User: The target is a putative DNA recombinase from Bacillota, possibly just one domain of it. The binder is a 69-residue minibinder.
Target sequence: MKYVPESDFEYAFVTMMNKLIFGHAVVLKPLLVSLRRMSSDDTLESIQAIDKKLEENVEQRNVLVGLMTKKYLEPAVYNKSNNELLQEAERLRRQKESITRFLNNDFQNLSEVSALLQYATKASMLEGFDGELFARFVERVLVYSRAEIGFELKCGITLKERLVG
Starting binder: MSREDVREAYREIRREAERIEGSSPAAYIALGDRLWELVERAHREGGISYRWLRAAQNEIDEEFERAAQ

Here is the predicted structure of the unmutated complex.
Amino acid sequence: MKYVPESDFEYAFVTMMNKLIFGHAVVLKPLLVSLRRMSSDDTLESIQAIDKKLEENVEQRNVLVGLMTKKYLEPAVYNKSNNELLQEAERLRRQKESITRFLNNDFQNLSEVSALLQYATKASMLEGFDGELFARFVERVLVYSRAEIGFELKCGITLKERLVG
Amino acid sequence: MSREDVREAYREIRREAERIEGSSPAAYIALGDRLWELVERAHREGGISYRWLRAAQNEIDEEFERAAQ
């Protein structure tokens, strides 16, 4: 287990919950509506579309490498185009990871998403760690590094929080 | 970030939420990232209390709800 001080963990939980409370109307409510409307097949289609774009991105980068190897491109043109493609690939990977976490975390229990929304709609912002609240909504804590943890919620959403500012 | 800057940034997020109505879950997660960054910047960097943020949010949410009726 990585070394995460208890106070850093507690602060991260409070921060995560306050963000959820703050985002109840703008994020949680429309997210719930969107999830109820969207089938798992639609989500898989989104992942497949992203995979196709990533494959095209790799093909484009391979073409640039080939042209550079044959000295048909100026290094500055290669660097610019390649950097743009790498940035696009990273954005696409992050999108895929987010969608995949929804599928892998199994949104079958939409009642837990609804319960979280109902709590967040009425809640005051937390001023400190609340162990009962943690137990109510958090399934487990994932430690990615000394600087980053994830709260896997019972509703299936995993939220990352930074531990060092 | 001033309190007025926070209000205007939140209004822009609310306008974006209206623009993306009916979008995929991924769109709302992306909007959430913007919202959560605003909250973190206002509170952690700007020293603005969560209580103030919640009150300002409630006032602005009421503005948008009235305009929608």
Where does the binder sit, and how is each edit judged?

Model: The binder's three helices cover a mostly helical patch of the target. Its greasy centre includes Phe22, Val26, Val27, Pro30 and Leu31, with Met125 and Leu159 nearby. Lys19, Lys29 and Arg37 add positive charge. Everything here is computed: a structure prediction model's interface score, not a laboratory measurement, decides whether an edit counts as better or worse. Each trial is compared with the baseline, meaning the best design so far.

User: Trial 1 makes Tyr28Leu and Glu37Asp, both in the binder's helix 2. What consequence do they have for binding?

Model: Binding is predicted to become stronger. Tyr28 lies against the target's Pro30 and Ser34; Leu28 keeps only Pro30. Residue 37 has no steady target contact before or after. Elsewhere, the binder's Ile13 and Leu35 gain contact with Val26, while Ser23 loses a backbone hydrogen bond to Ser34. Greasy leucine plausibly suits Pro30, but the pair can't be separated. Leu28 and Asp37 enter the baseline.

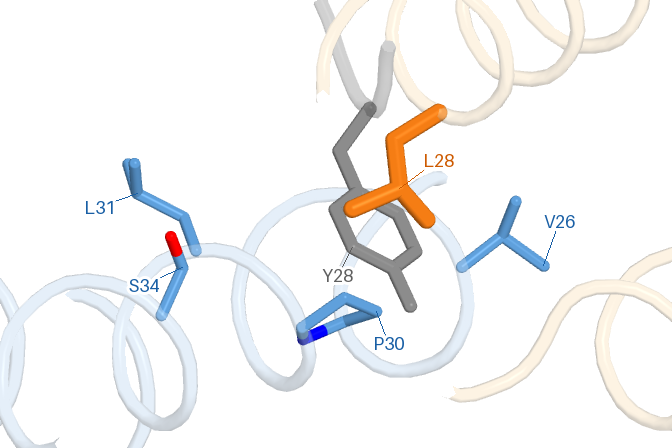
Tyr28Leu with target residues Val26, Pro30, Leu31 and Ser34; the old side chain is gray, the new one orange and the target blue. Throughout, dashed lines are the polar contacts of just the one model drawn; some don't hold up in repeat predictions, and the text doesn't count them.

User: Trial 2 makes Leu35Met in helix 2 and Arg54Pro in helix 3. Is this variant an improvement over the baseline?

Model: No, it's predicted to be a large step backward. Met35 still covers Phe22 and Val26 and adds Gly23. Arg54 has more to lose: its side chain hydrogen-bonds to the target backbone at Ala120, Thr121 and Ala123, and it rests on Ile21 and Met125. Pro54 keeps only Met125. Proline's small, nonpolar side chain can't replace those polar contacts, which probably contributes to the drop. The baseline stands.

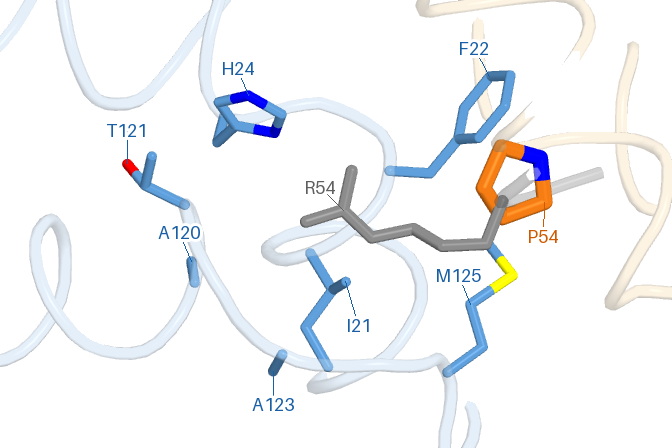
Arg54Pro with target residues Ile21, Phe22, His24, Ala120, Thr121, Ala123 and Met125.

User: Trial 3 makes Arg44Phe, late in helix 2, and Arg54Ser in helix 3. True or false: these edits would boost the binder's affinity for the target.

Model: False; affinity is predicted to go down. Arg44 hydrogen-bonds to the target's Thr15, whereas Phe44 lies against Tyr11 and Thr15. Ser54 still touches Met125 but loses Ile21 and the backbone hydrogen bonds. Serine is polar but much shorter than arginine, so reach may be the problem, though Phe44 could share the blame. The baseline is unchanged.

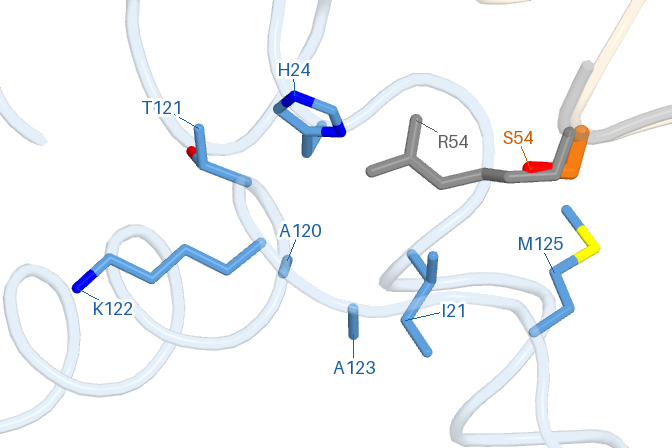
Arg54Ser with target residues Ile21, His24, Ala120, Thr121, Lys122, Ala123 and Met125.

User: Trial 4 makes Ile13Val in helix 1 and Arg54Trp in helix 3. How would you describe their impact on binding?

Model: Negative, most likely, and strongly so. Ile13 packs against the target's Val26; the smaller Val13 hardly reaches it. Trp54 covers Ser124 and Met125 but makes none of arginine's backbone hydrogen bonds, and the binder's Gln57 loses its own to Phe22. Bulk at position 54 apparently doesn't make up for lost polar contacts. Neither edit is kept.

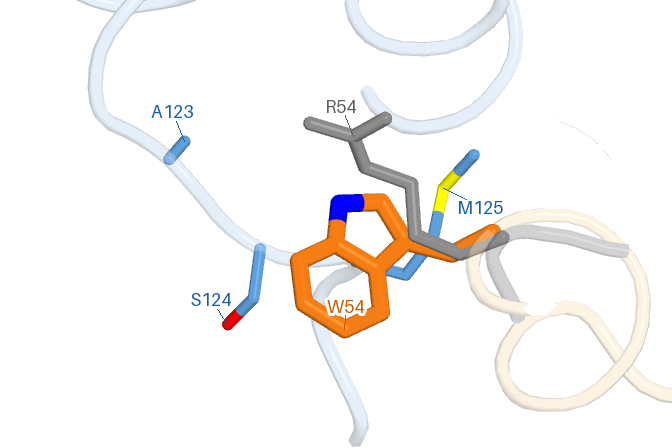
Arg54Trp, with the old binder laid onto the new pose, and target residues Ala123, Ser124 and Met125.

User: Trial 5 makes Trp36Met in helix 2 and Tyr50Leu at the start of helix 3. Verdict: tighter, looser or the same?

Model: Looser, by a wide predicted margin. Trp36 hydrogen-bonds to the backbone of the target's Lys19 and packs against Lys19, Val27 and Leu159. Tyr50 packs against Asn18 and Met125. The model can't place either replacement with confidence. Both edits swap an aromatic ring for a flexible or smaller greasy chain, and methionine can't make tryptophan's hydrogen bond, so lost anchoring is a reasonable inference. The two effects remain tangled, and the baseline holds.

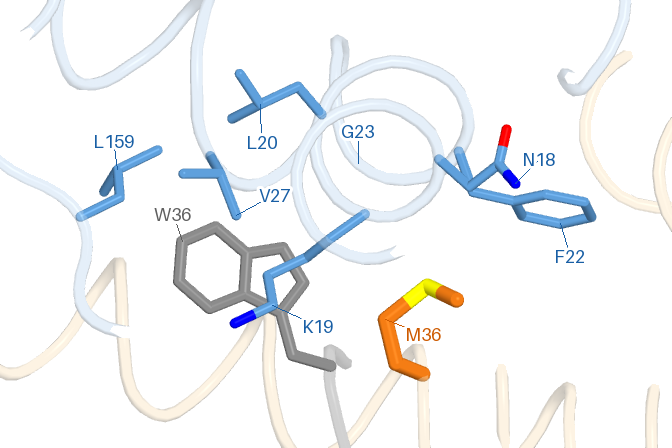
Trp36Met with target residues Asn18, Lys19, Leu20, Phe22, Gly23, Val27 and Leu159.

User: Trial 6 makes Leu28Val in helix 2 and Arg54Asn in helix 3. Do they raise, lower or preserve binding?

Model: They are predicted to lower it greatly. Val28 actually touches more of the target, adding Val27 and Leu31 to Pro30. Asn54 keeps Met125 but loses Ile21 and the hydrogen bonds to the backbone at Ala120, Thr121 and Ala123. Asparagine is polar but short, so the likelier weak point is position 54, though this pairing doesn't prove it. The baseline stays put.

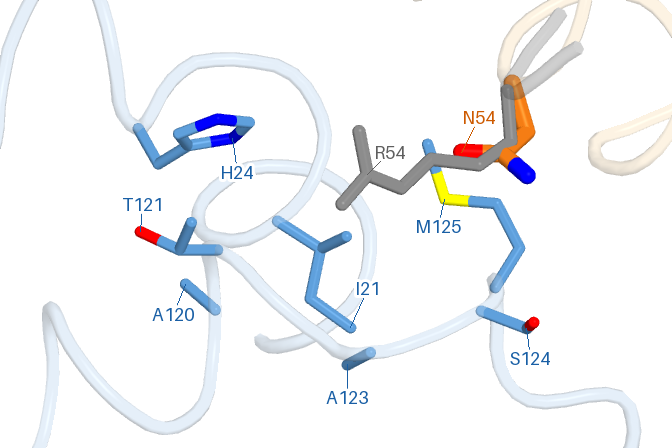
Arg54Asn with target residues Ile21, His24, Ala120, Thr121, Ala123, Ser124 and Met125.

User: Trial 7 makes Glu40Asn in helix 2 and Tyr50Phe in helix 3. What consequence do they have for binding?

Model: Binding is predicted to become much weaker. Glu40 forms a salt bridge with the target's Lys19 but sits near Glu161, a like charge. Asn40 has only a hydrogen bond to Lys19. Phe50 keeps Asn18 and Met125 and adds Thr15. The binder's His43, Arg44 and Arg54 also gain polar contacts, so the contacts don't account for so large a fall. The baseline remains as it was.

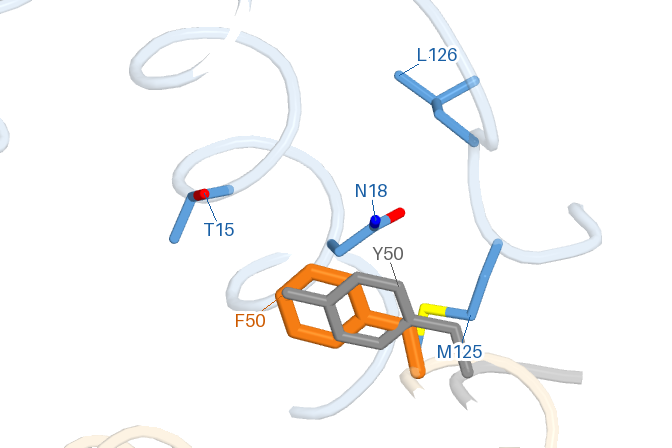
Tyr50Phe with target residues Thr15, Asn18, Met125 and Leu126.

User: Trial 8 makes Gly46Ala, near the end of helix 2, and Arg51Ala in helix 3. Is this variant an improvement over the baseline?

Model: Yes, a predicted improvement. The contacts don't show why: residue 46 has no steady target contact before or after, and residue 51 is only marginally near the target's Glu127 in both versions. Any benefit may lie within the binder itself, but that is a guess. Ala46 and Ala51 are carried forward together.

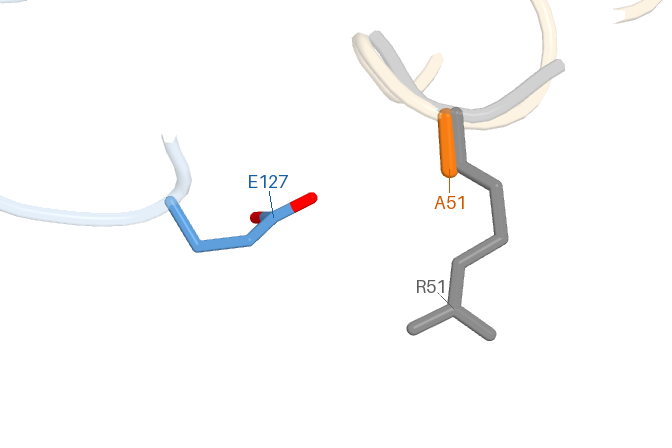
Arg51Ala with target residue Glu127.

User: Trial 9 makes Asp5Glu in helix 1 and Glu40Gln in helix 2. True or false: these edits would boost affinity.

Model: True, affinity is predicted to go up. Residue 5 has no steady target contact in either version. Glu40 gives up salt bridges with Lys19 and Arg162, along with its unfavourable closeness to Glu161; Gln40 touches nothing steadily. The binder also shifts on the target. Arg14 now meets Ala25, Pro25 meets Leu31, and Gly22 makes a backbone hydrogen bond to Ser34, while Trp36 loses its hydrogen bond to Lys19. Removing a charge near Glu161 may help, but the shift blurs the cause. Glu5 and Gln40 join the baseline.

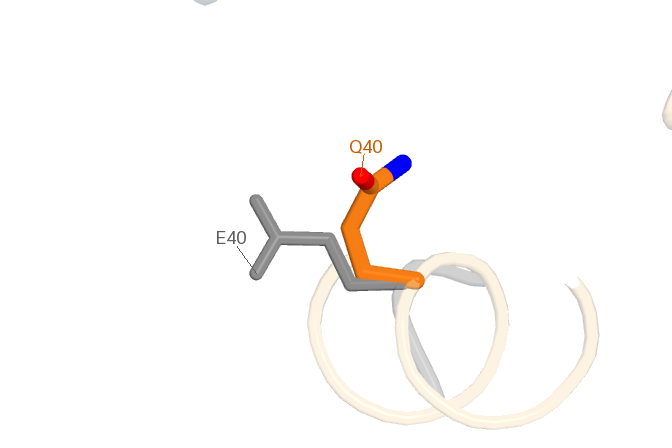
Glu40Gln, with the old binder laid onto the new pose; no target residue is close enough to be drawn.

User: Trial 10 makes Ile13His in helix 1 and Ile29Phe in helix 2. How would you describe their impact?

Model: Negligible, most likely. His13 has only a faint contact with Val26, where Ile13 packs properly. Phe29 spreads from Leu159 to Val27 and Ile157 as well. Phenylalanine's larger greasy surface may offset the more polar histidine, but other contacts move too: Arg54 loses its hydrogen bond to the backbone of Ile21. With no predicted gain, the baseline is kept.

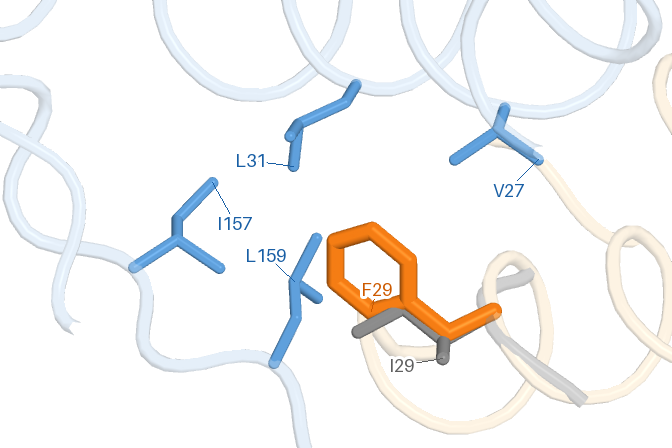
Ile29Phe with target residues Val27, Leu31, Ile157 and Leu159.

User: Trial 11 makes Gly22Arg, in the loop between helices 1 and 2, and Arg54Glu in helix 3. Tighter, looser or the same?

Model: Looser, by prediction. Arg22 keeps the backbone hydrogen bond to Ser34 and adds packing on Val33 and Ser34. In the current baseline, Arg54 hydrogen-bonds to the backbone of Ile21 and Ala123 and packs on Phe22; Glu54 retains only Phe22. Glutamate reverses the charge and is shorter, which may explain the lost bonds. An effect from Arg22 can't be excluded. The baseline doesn't move.

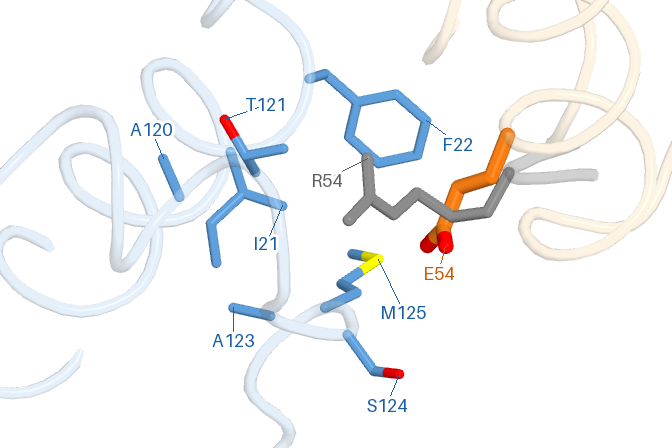
Arg54Glu with target residues Ile21, Phe22, Ala120, Thr121, Ala123, Ser124 and Met125.

User: Trial 12 makes Arg14Met in helix 1 and Leu35Ile in helix 2. Do they raise, lower or preserve binding?

Model: They are expected to preserve it. Met14 still packs on Ala25, as Arg14 does. Ile35 sits more firmly on Phe22 and Val26, which Leu35 only grazes. Against that, Ile13 loses Val26, Pro25 loses Leu31, and Gly22 loses its backbone hydrogen bond. Leucine and isoleucine are similar in size and greasiness, which fits a level result. The baseline is retained.

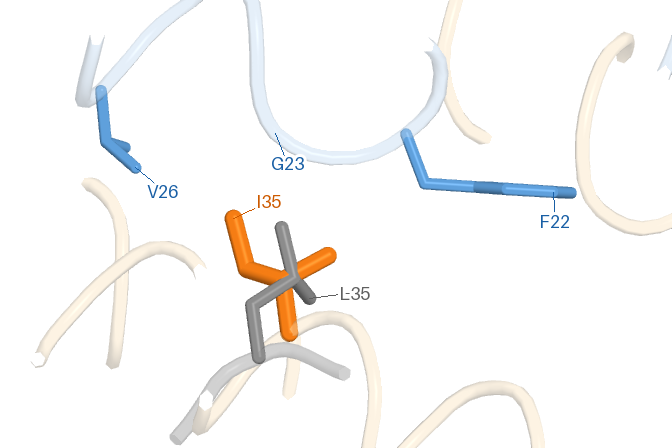
Leu35Ile with target residues Phe22, Gly23 and Val26.

User: Trial 13 makes Arg44Tyr in helix 2 and Glu65Gln, near the end of helix 3. What consequence do they have for binding?

Model: Binding is predicted to become weaker. Glu65 forms a salt bridge with the target's Lys29; neutral Gln65 has no steady contact. Arg44 only grazes Tyr11, and Tyr44 loses even that. Losing the charge opposite Lys29 is the more visible change and a plausible cause, though the edits come as a pair. Neither enters the baseline.

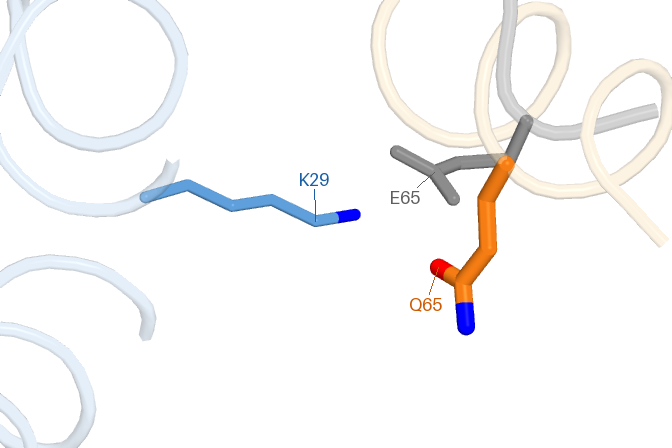
Glu65Gln with target residue Lys29.

User: Trial 14 makes Asp33Met in helix 2 and Glu65Trp in helix 3. Is this variant an improvement over the baseline?

Model: No, it's a step backward, and a large one by prediction. Asp33 pairs with Lys19 and Glu65 with Lys29; Met33 and Trp65 have no steady contact. The binder shifts, and Trp36 regains its hydrogen bond to the backbone of Lys19, yet the prediction still falls. Uncharged side chains can't form salt bridges with the two lysines, a likely part of the loss. The baseline survives.

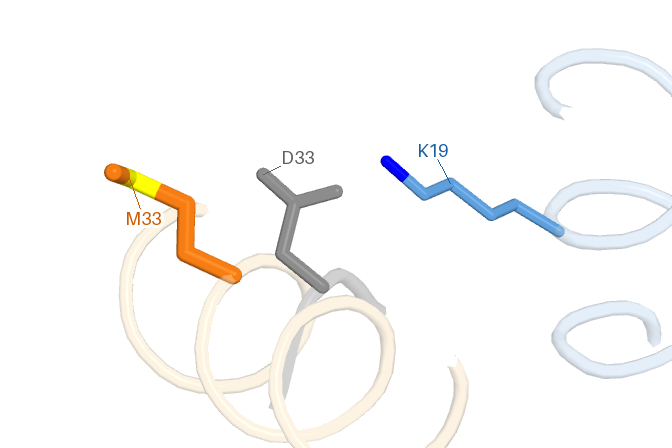
Asp33Met with target residue Lys19.

User: Trial 15 makes Leu28Tyr in helix 2 and Ala51Arg in helix 3, restoring two starting residues. True or false: this would boost affinity.

Model: False; affinity is predicted to stay level. Tyr28 packs on Pro30 just as Leu28 does, and residue 51 has no steady contact either way. Pro30 seems to accept an aromatic or an aliphatic partner. This also cautions against crediting Leu28 or Ala51 for the earlier gains. The baseline keeps both.

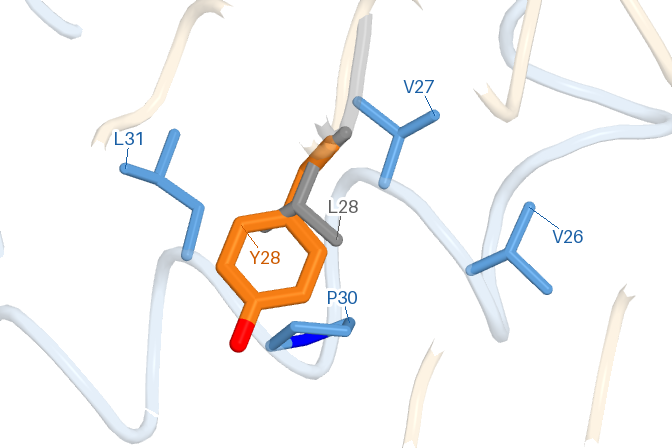
Leu28Tyr with target residues Val26, Val27, Pro30 and Leu31.

User: Trial 16 makes Arg54Ala and Glu65Arg, both in helix 3. How would you describe their impact?

Model: Negative, most likely, and strongly. Ala54 loses the hydrogen bonds to the backbone of Ile21 and Ala123 and barely grazes Phe22. Arg65 loses the salt bridge and puts a positive charge where the target offers Lys29. Small size at one position and the wrong charge at the other both plausibly hurt, in unknown shares. The baseline is untouched.

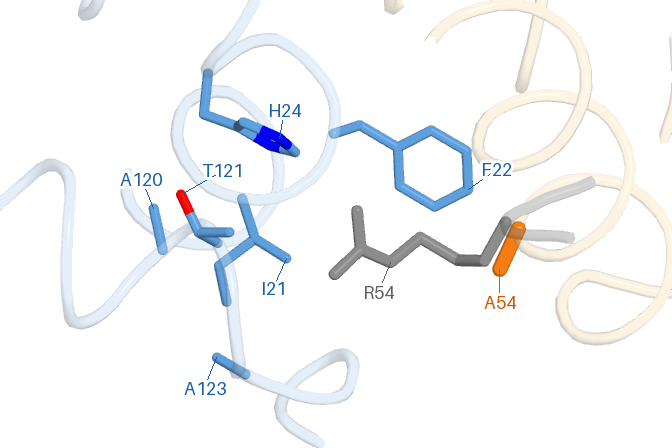
Arg54Ala with target residues Ile21, Phe22, His24, Ala120, Thr121 and Ala123.

User: Trial 17 makes Ile13Met in helix 1 and Leu28Gln in helix 2. Tighter, looser or the same?

Model: The same, by prediction. Met13 has only a slight contact with Val26. Gln28 stays on Pro30 and adds Leu31, and the binder's Glu21 gains Pro30 and Val33. These additions may balance the weaker contact at Val26. The baseline is unchanged.

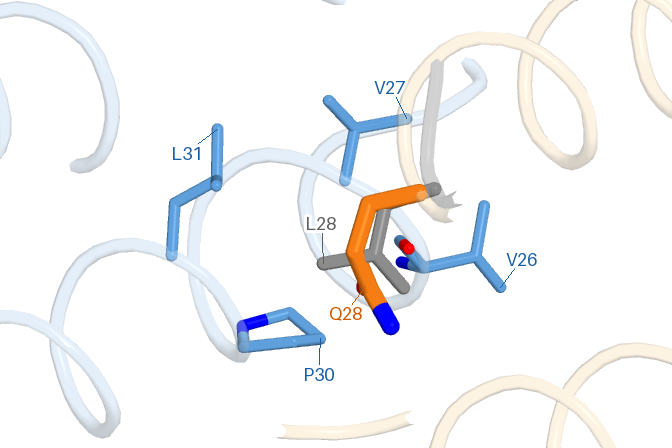
Leu28Gln with target residues Val26, Val27, Pro30 and Leu31.

User: Which design finishes as the best?

Model: The one set in trial 9, carrying Asp5Glu, Tyr28Leu, Glu37Asp, Glu40Gln, Gly46Ala and Arg51Ala. It is predicted to bind far better than the start.
Final binder: MSREEVREAYREIRREAERIEGSSPAALIALGDRLWDLVQRAHREAGISYAWLRAAQNEIDEEFERAAQ

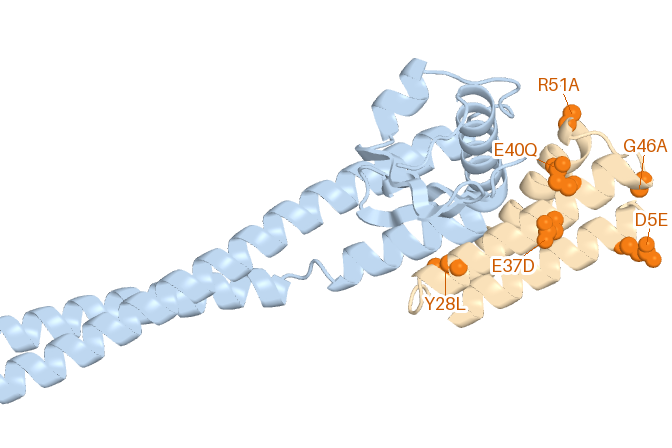
The whole final complex, target pale blue and binder pale orange, with side chains that differ from the start as orange spheres.

User: So what does this target want from a binder?

Model: The predictions favor a long, positively charged arginine at position 54, reaching the target backbone around Ile21 and Ala123. Proline, serine, tryptophan, asparagine, glutamate and alanine all came with losses, though always beside another edit. They also favor acids facing the lysines: Glu65 for Lys29 and, on thinner evidence, Asp33 for Lys19. Neutral or positive replacements at 65 accompanied every drop there. Not every acid helps, since Gln40 replaced Glu40 in a better design.

Keeping the aromatics Trp36 and Tyr50 looks prudent, although their edits were never tested alone. Greasy side chains suit Phe22, Val26, Pro30 and Leu159, with some freedom: position 28 tolerates leucine, tyrosine or glutamine, and isoleucine can stand in for leucine at 35. What to avoid, as far as the predictions go, is trading Arg54's reach for bulk, or Glu65's charge for a neutral or positive side chain.